# Recognition of an IclR-ED domain by a nanobody

A surface that mixes greasy, charged and backbone groups poses a difficult chemical problem. A binder must cover the nonpolar side chains while replacing the hydrogen bonds that any buried polar groups once made with water. The target in this case was an IclR-ED domain-containing protein from Nocardioidaceae, possibly represented by just one domain, and the binder was a nanobody. All structures and outcomes below came from computational modelling and, although likely, remain unverified by experiment.

Target sequence: MHSPVGRRLPAYSTALGRAILAEHPADVREALVPDAIDPITTHTVTERDAVLAIIDKAADLGYAAESDESCIGVRCFGVALPFARPAIDGLSVAVPMSRLDGAREDFIIETLLSVKARLSMEFAHSVR

Starting nanobody: EVQLVESGGGLVQAGGSLRLSCVASGIDLSDTVLAWYRQPPGNERDWVATINGGKLYYADSVKGRFTVSRDNAKNTLYLQMNSLEPEDTATYYCWDAQDNIWGQGTLVTVSS

A model of the two together, with the target as the first chain:
């Protein structure tokens, strides 16, 4: 999640963090997003209700995505992993937008969702 | 390196009180979104309480009995637990939800 080069990005402003937060009940999510959101870039969504809506959408879709919010020119995708409830880990992919098109985006999303689904089934069997 | 360390757990009789502490090192907890979760034996982690920008949120099962607070000077999150019941038995974790950093937990056992 956090880079070894020292910049720590708020969970509610990253694709990975939003995917993890999306696994919480909606009322709990409202407790977890602050009123004051500092921008990382000039494109970072800083309005609390807008961030909550993005997380709500991620809960519906099973993944989160963002463009330019954490790094200009980069689109990120994230899914939460099912090894705990609520999820504590996730998987993310960051792609330069210059190398991204609709088919590649769809492939990334489908792949992340497939991995999440497979691990959810394997985890359920392991804890029984 | 960033760590959250919980303490203050132990064995207490029903009706008793405990105060849990979560001390951070390598990160400043001031003005962050912080939460307590608990994991009863054999179960998943359940949300307990959050402190967020001066607002306090509690799970229904603990309202009126538990109080979350923060001491910025000590870089510490607290959970004051009163009127404890056997159902409160769990490992309690602090979570920096903003940075997605979990502590290692402290065990609370409430005996009847």
């Amino acid at each position: 999640m956090h880079s070894p080069v020292g910049r720590r990005l708020p969970a509610y402003s990253t694709a990975l963090g939003r995917a993890i937060l999306a696994e919480h009940p909606a009322d709990v999510r409202e407790a977890l997003v602050p009123d004051a959101i500092d921008p990382i870039t000039t494109h970072t969504v800083t309005e609390r209700d807008a961030v909550l809506a993005i997380i709500d959408k991620a809960a519906d879709l099973g993944y989160a995505a963002e463009s330019d919010e954490s790094c200009i020119g980069v689109r990120c995708f994230g899914v939460a992993l099912p090894f705990a409830r609520p999820a504590i880990d996730g998987l993310s992919v960051a792609v330069p937008m210059s190398r991204l098109d609709g088919a590649r985006e769809d492939f990334i999303i489908e792949t992340l969702l497939s991995v999440k689904a497979r691990l959810s089934m394997e985890f359920a069997h392991s804890v029984r | 390196e960033v760590q959250l360390v919980e303490s203050g757990g132990g064995l207490v009789q029903a009706g008793g009180s405990l105060r849990l502490s979560c001390v951070a090192s390598g990160i400043d907890l001031s003005d962050t979104v912080l939460a307590w979760y608990r994991q009863p034996p054999g179960n998943e982690r359940d949300w307990v309480a959050t402190i967020n920008g001066g607002k306090l949120y509690y799970a229904d099962s603990v309202k009126g009995r538990f109080t979350v607070s923060r001491d910025n000077a000590k870089n510490t999150l607290y959970l004051q637990m009163n009127s404890l019941e056997p159902e409160d038995t769990a490992t309690y974790y602090c979570w920096d939800a903003q940075d997605n950093i979990w502590g290692q937990g402290t065990l609370v056992t409430v005996s009847s």

Numbering runs sequentially along each chain, without an antibody numbering scheme. The site included a helical stretch of the target bearing L16, G17, I20 and L21, and another bearing V28, A31 and L32. Around them lay loop segments containing R8 to Y12, H24, V33 to D35, and R85 to I88. The nanobody met this surface with its three CDR loops and its framework. Each variant was made from the best design so far, called the reference, and compared with it.

## N52K and I101L

In the starting design, N52 of CDR2 hydrogen-bonded to the backbone of target A31 and V33 and rested against P34, while I101 of CDR3 touched target R8. Mutating both gave a large predicted loss, and neither change was kept.

K52 bonded to the backbone of target E30 and V33 and formed a salt bridge with D35, but it also approached the like charge of target R48. L101 only grazed R8. Repulsion or looser packing may have outweighed the new ion pair, though the two mutations could not be judged separately.

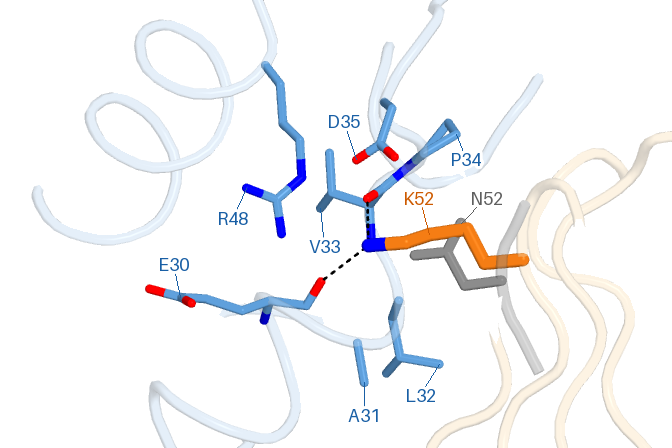
N52K near target E30 to D35 and R48, with the old side chain in gray, the new one in orange and target residues in blue. Dashes in these pictures mark polar contacts in a single prediction; the text goes by what most predictions agree on, which may be fewer bonds.

## Y57L

Y57 of CDR2 lay against target A31. With leucine in its place, the design ranked far lower and was set aside. L57 still touched A31, so the contacts did not explain the difference. A flat aromatic ring may cover this part of the helix better than a branched aliphatic group.

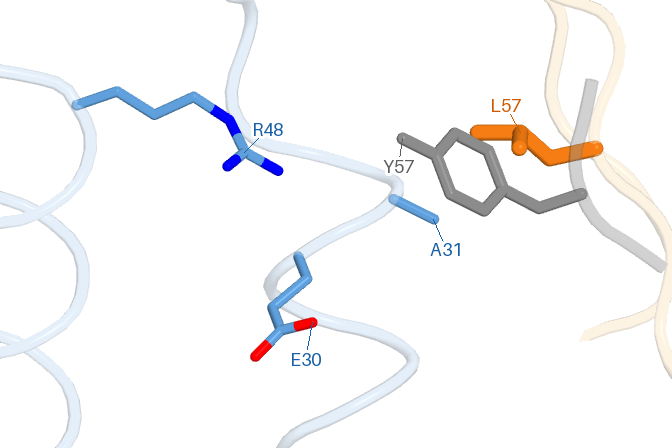
Y57L beside target E30, A31 and R48.

## Y57W

Tryptophan offered a larger ring system in place of the same tyrosine on target A31. The calculation disfavored it, though less severely than leucine, and Y57 stayed. W57 kept the A31 contact, while binder Q98 lost its packing against target Y12. The order of the three residues suggested that an aromatic face helped, with tyrosine's size or hydroxyl suiting the position best.

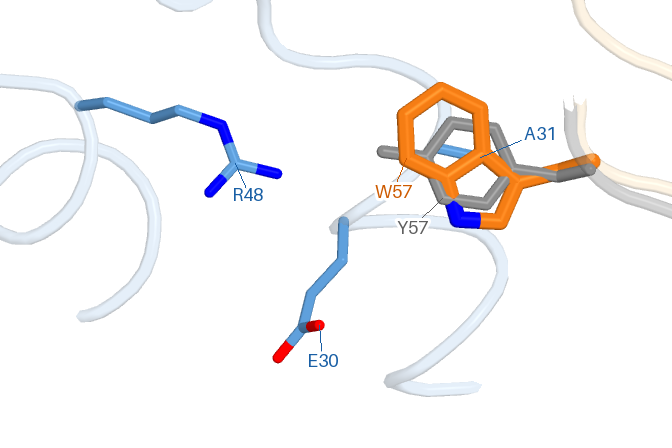
Y57W with target E30, A31 and R48.

## V33L

The nanobody's V33, in CDR1, nestled against target L32 and P34. Lengthening it to leucine brought a predicted loss, leaving the reference unchanged.

L33 retained both partners and also reached the target's own V33. Elsewhere, however, binder W95 left target H24, Q98 left target P10, and a backbone hydrogen bond to target A11 passed from binder Q98 to A97. The extra bulk probably disturbed the seating of nearby CDR3.

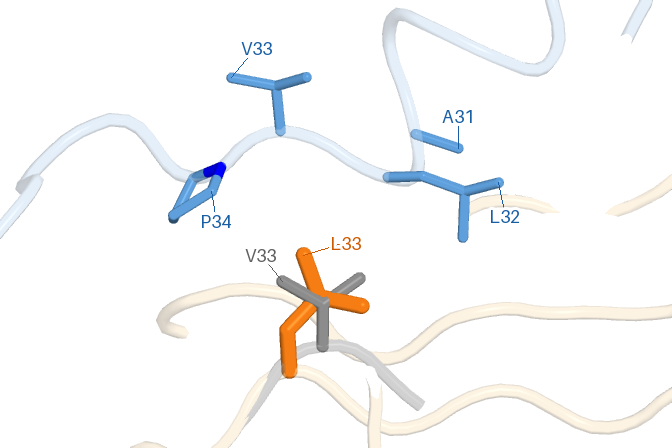
V33L against target A31, L32, V33 and P34.

## T50N

T50 of CDR2 also contacted target A31. The asparagine variant ranked lower and was dropped. N50 added a hydrogen bond to the A31 backbone, but binder V33 lost target P34, and the salt bridge between binder K55 and target D35 disappeared. The new bond seemed to come at the expense of its neighbors' interactions.

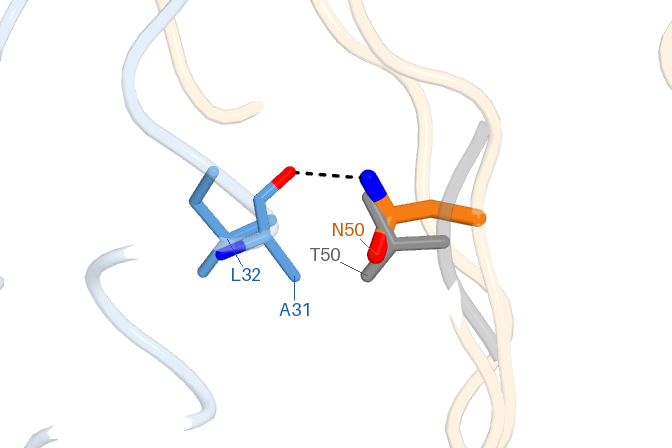
T50N next to target A31 and L32.

## A97L

A97 of CDR3 made only glancing contact with target A11 and L32. Leucine here produced a predicted gain, and the variant became the reference.

L97 leaned against target Y12 and L32, and its backbone hydrogen-bonded to that of A11. Surrounding contacts were redistributed: binder T50 reached target L32 as W95 left it, and framework R45 and W47 picked up target I88 and A31, respectively. Leucine probably filled nonpolar space that alanine had left open. The backbone bond alone was a weaker explanation, since A97 had also formed it in lower-ranked variants.

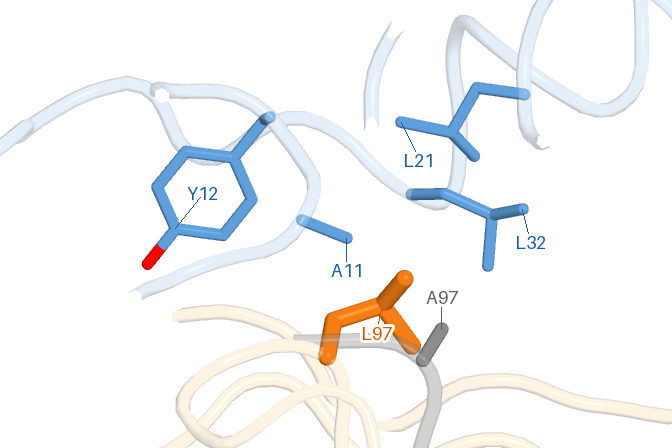
A97L among target A11, Y12, L21 and L32.

## N100L

In the new reference, N100 of CDR3 rested on target A11. Its mutation to leucine was favored by the calculation and carried forward with A97L.

L100 kept A11 and extended to target L16, although binder L97 gave up its contact with Y12. An amide is costly to strip of water beside groups that offer it no hydrogen bond. A hydrocarbon side chain of similar length was probably a better match for this greasy patch.

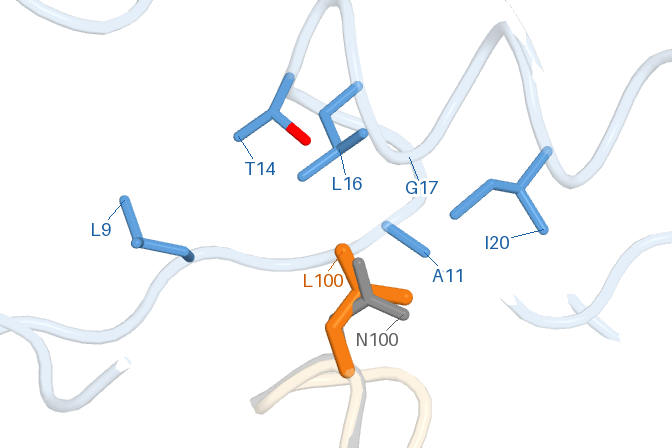
N100L facing target L9, A11, L16, G17 and I20.

## T32N

T32 of CDR1 only brushed target R8. Asparagine ranked about level with it, so the reference kept threonine. N32 had no persistent partner on the target, consistent with a peripheral position where one small polar residue could stand in for another.

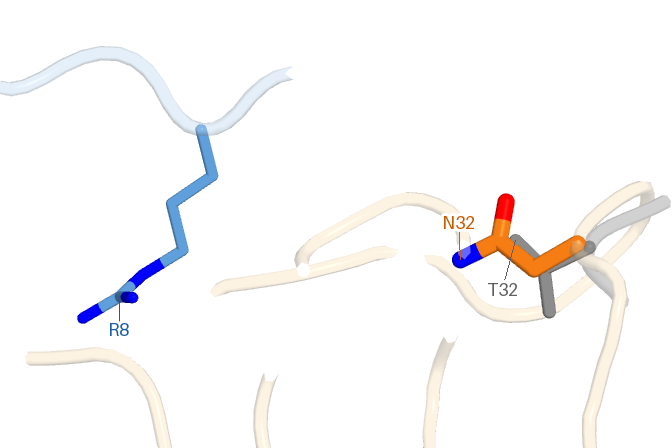
T32N near target R8.

## W95Y

W95 of CDR3 spanned target I20, L21 and H24. A large predicted loss followed its mutation to tyrosine, and the tryptophan was retained.

Y95 kept just a faint contact with I20. Binder L97 lost its backbone bond to target A11, and framework R45 and W102 lost interactions with target I88. The broad indole appeared both to cover the helix and to steady the surrounding interface, which a single ring could not do.

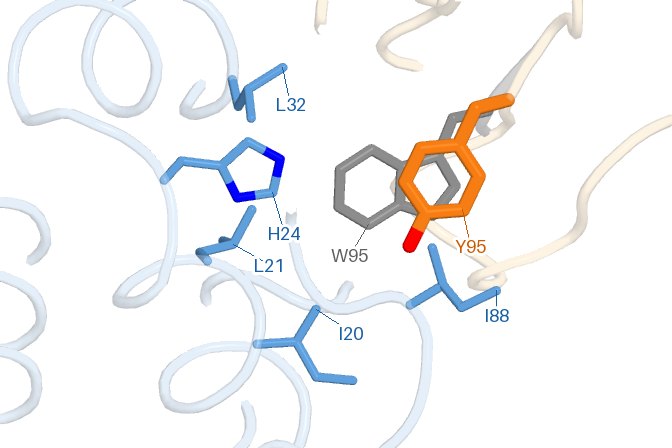
W95Y with target I20, L21, H24, L32 and I88.

## V33Y

Binder V33, still against target L32 and P34, was next mutated to tyrosine. The calculation strongly disfavored this variant, and it was discarded.

The nanobody settled in a different position, with Y33 touching target V28 and L32 but no longer P34. Binder W47 and T50 left target A31, and N52 lost its bond to the backbone of target V33. The ring was apparently too large for the space valine occupied.

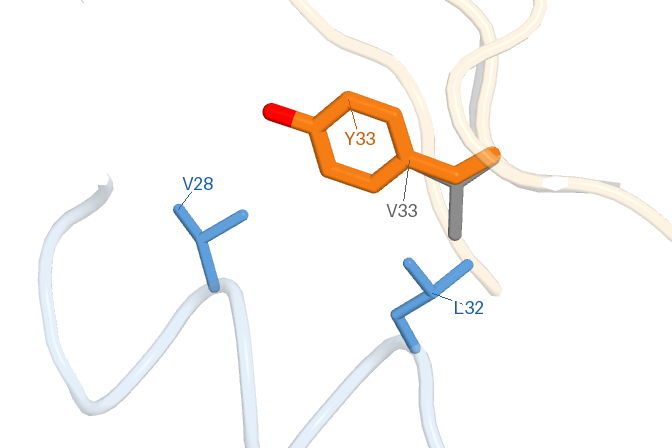
V33Y beside target V28 and L32, with the old binder superimposed on the new pose.

## T32Q and V33W

This variant changed adjacent CDR1 residues: T32, which skimmed target R8, and V33, which contacted target L32 and P34. It ranked far lower, and both mutations were left behind.

Q32 found no lasting partner. W33 touched target A31, L32 and V33 in an altered binding geometry that separated binder T50 from the helix. Crowding by tryptophan would fit the leucine and tyrosine results, but a contribution from T32Q could not be excluded.

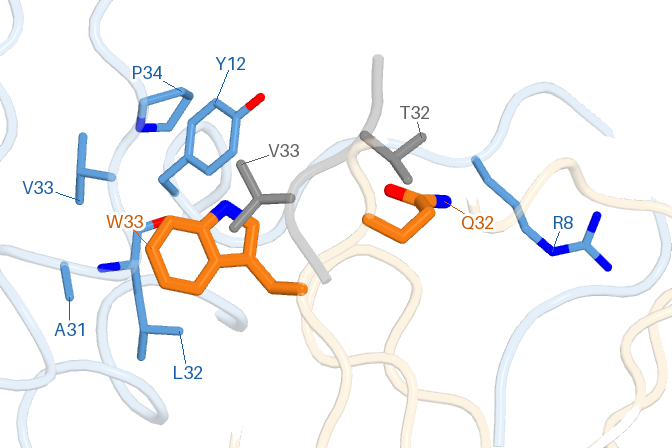
V33W and T32Q with target R8, Y12, A31, L32, V33 and P34.

## N52L

Leucine replaced the binder's N52, whose amide could satisfy the backbone of target A31 and V33 while lying against P34. The result was a large predicted loss, so asparagine remained. No reliable arrangement of the complex emerged, and new contacts could not be assigned. Leucine's side chain cannot form hydrogen bonds, and it would probably have left those backbone groups without a partner.

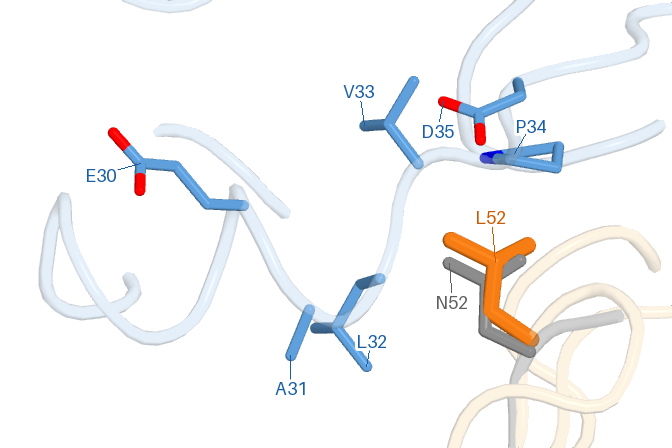
N52L near target E30 to D35, with the variant overlaid on the earlier design's pose.

## N52W

Tryptophan, which is bulky but has a hydrogen-bond donor, was then placed at the same contact with target A31, V33 and P34. It was heavily disfavored by the calculation and was not adopted. The placement of the nanobody was again uncertain. Together with the lysine and leucine variants, this suggested a need for a compact polar group with asparagine's particular reach.

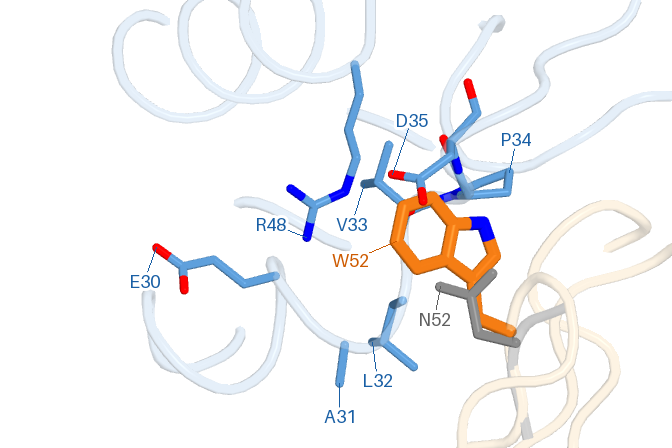
N52W near target E30 to D35 and R48, with the variant overlaid on the earlier design's pose.

## D96W

D96 of CDR3 had no regular contact with the target. Mutation to tryptophan lowered the ranking, and the reference stood. W96 did reach target R8, and aromatic rings often pair well with arginine, so the contacts offered no clear explanation. The aspartate may have helped through loop shape or longer-range attraction to that positive charge.

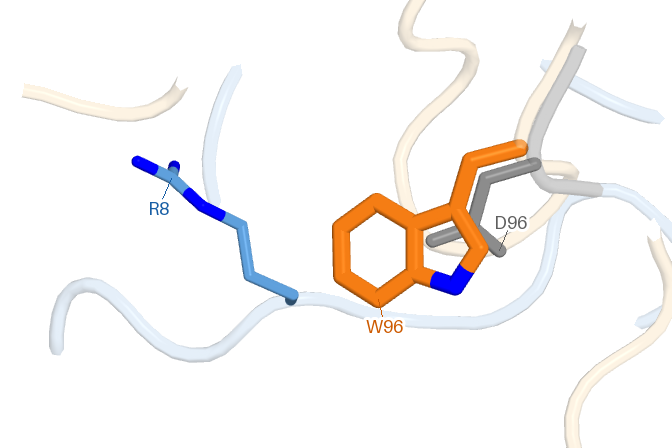
D96W beside target R8.

## K55M

K55 of CDR2 formed a salt bridge with target D35. Methionine, similar in shape but uncharged, gave a large predicted loss and was not kept.

M55 held no target residue, and the nanobody moved. Binder V33, W47 and T50 lost contacts with target P34, A31 and L32, respectively. The ion pair probably helped hold this side of the interface in register.

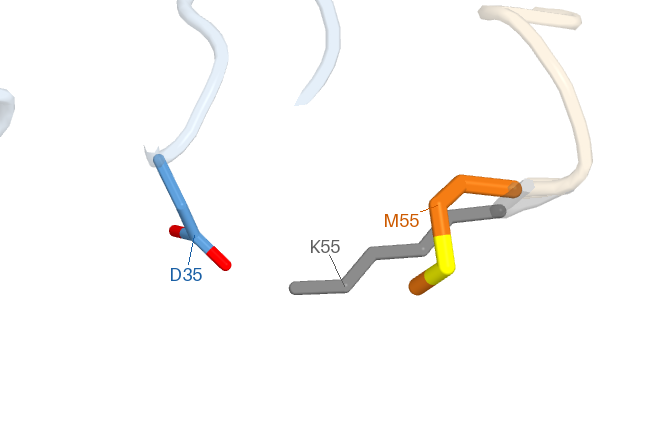
K55M near target D35.

## L100F

The binder's L100 sat against target A11 and L16. Phenylalanine ranked lower, so leucine stayed. F100 touched both residues as well as target M1, G17 and I20, and the loss was not evident from these contacts. The rigid ring may have fitted the patch less comfortably than leucine despite its wider reach.

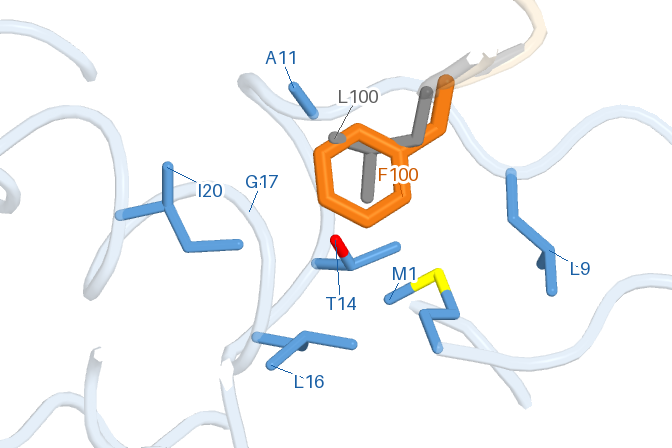
F100, introduced by L100F, among target M1, A11, L16, G17 and I20.

## T50E

In this reference, binder T50 contacted both target A31 and L32. The calculation strongly disfavored glutamate, and threonine was retained. The model could not place the variant with any certainty. Burying a carboxylate against nonpolar side chains would be costly, and the earlier asparagine result also pointed to a preference for threonine's compact, partly nonpolar shape.

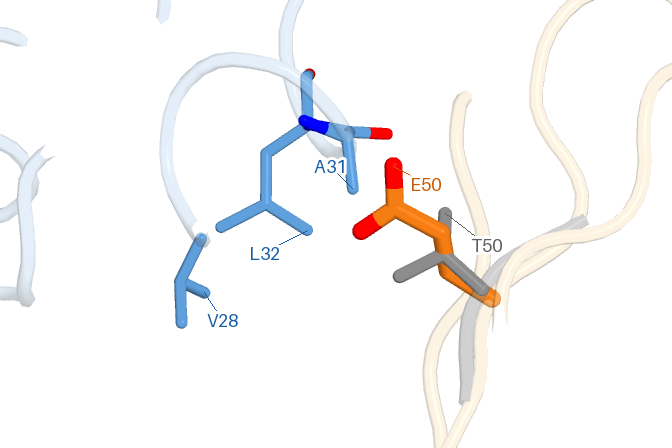
T50E near target V28, A31 and L32, with the variant superimposed on the earlier design's pose.

## T32N and Q98D

T32 of CDR1 lightly touched target R8, and Q98 of CDR3 lay against the same arginine. Mutating them together yielded a predicted gain, and this variant became the reference.

N32 again had no stable contact. D98 made a backbone-to-backbone hydrogen bond with target L9, and it both hydrogen-bonded to and rested against Y12. Because T32N alone had made no appreciable difference on the same reference, Q98D was the likely source of the gain. The shorter side chain may have let the two loops pair more closely.

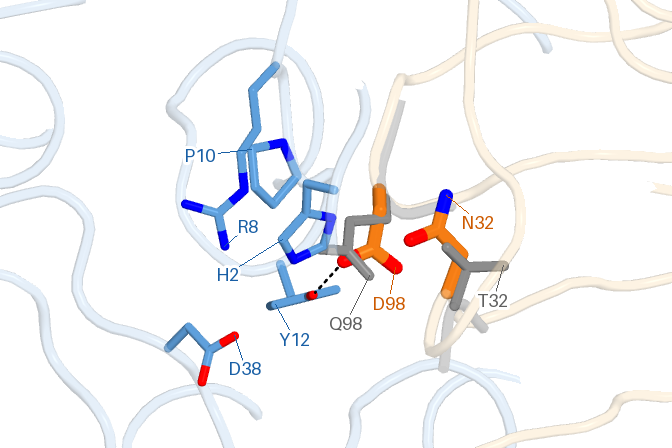
Q98D and T32N with target R8, P10 and Y12.

## The resulting design

The best design carried T32N, A97L, Q98D and N100L. It ranked far higher than the starting nanobody, and its interface was predicted with confidence.

Final nanobody: EVQLVESGGGLVQAGGSLRLSCVASGIDLSDNVLAWYRQPPGNERDWVATINGGKLYYADSVKGRFTVSRDNAKNTLYLQMNSLEPEDTATYYCWDLDDLIWGQGTLVTVSS

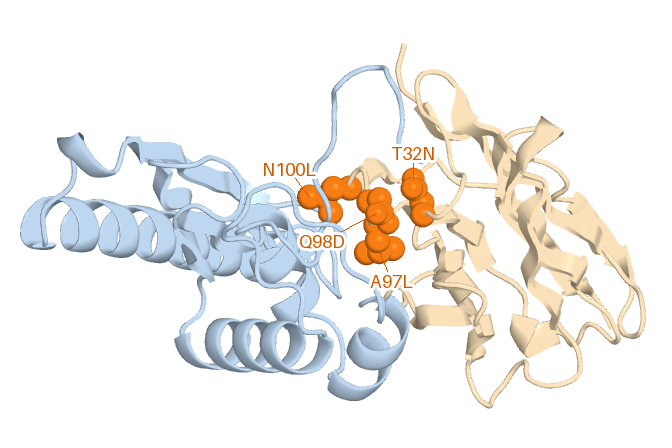
The whole final complex, with the target in pale blue, the binder in pale orange and side chains that differ from the start as orange spheres.

## What this target wants from a binder

In CDR3, the predictions favored fitted nonpolar side chains: W95 across target I20, L21 and H24, L97 against L32, and L100 on the patch formed by L9, A11, L16, G17 and I20. The loop also paired its backbone with target L9 and A11, and a short polar D98 engaged Y12.

Around target A31 to D35, the predictions favored the original residues. Compact binder V33 and T50 supplied close packing, N52 satisfied the target backbone, K55 countered D35, and Y57 covered A31. Binder position 32 tolerated either threonine or asparagine.

The framework completed the modelled interface, with binder Y37 at target H24, E44 and R45 at R85, W47 at V28 and A31, and W102 at I88. These positions were not varied, so their preferences remained untested.

The calculation argued against extra bulk at binder positions 33, 52, 96 and 100, an amide or acid at 50, loss of the charge at 55, a smaller ring at 95, and leucine or tryptophan at 57. Several lower-ranked variants added a contact, so each new interaction had to be weighed against its effect on those already in place.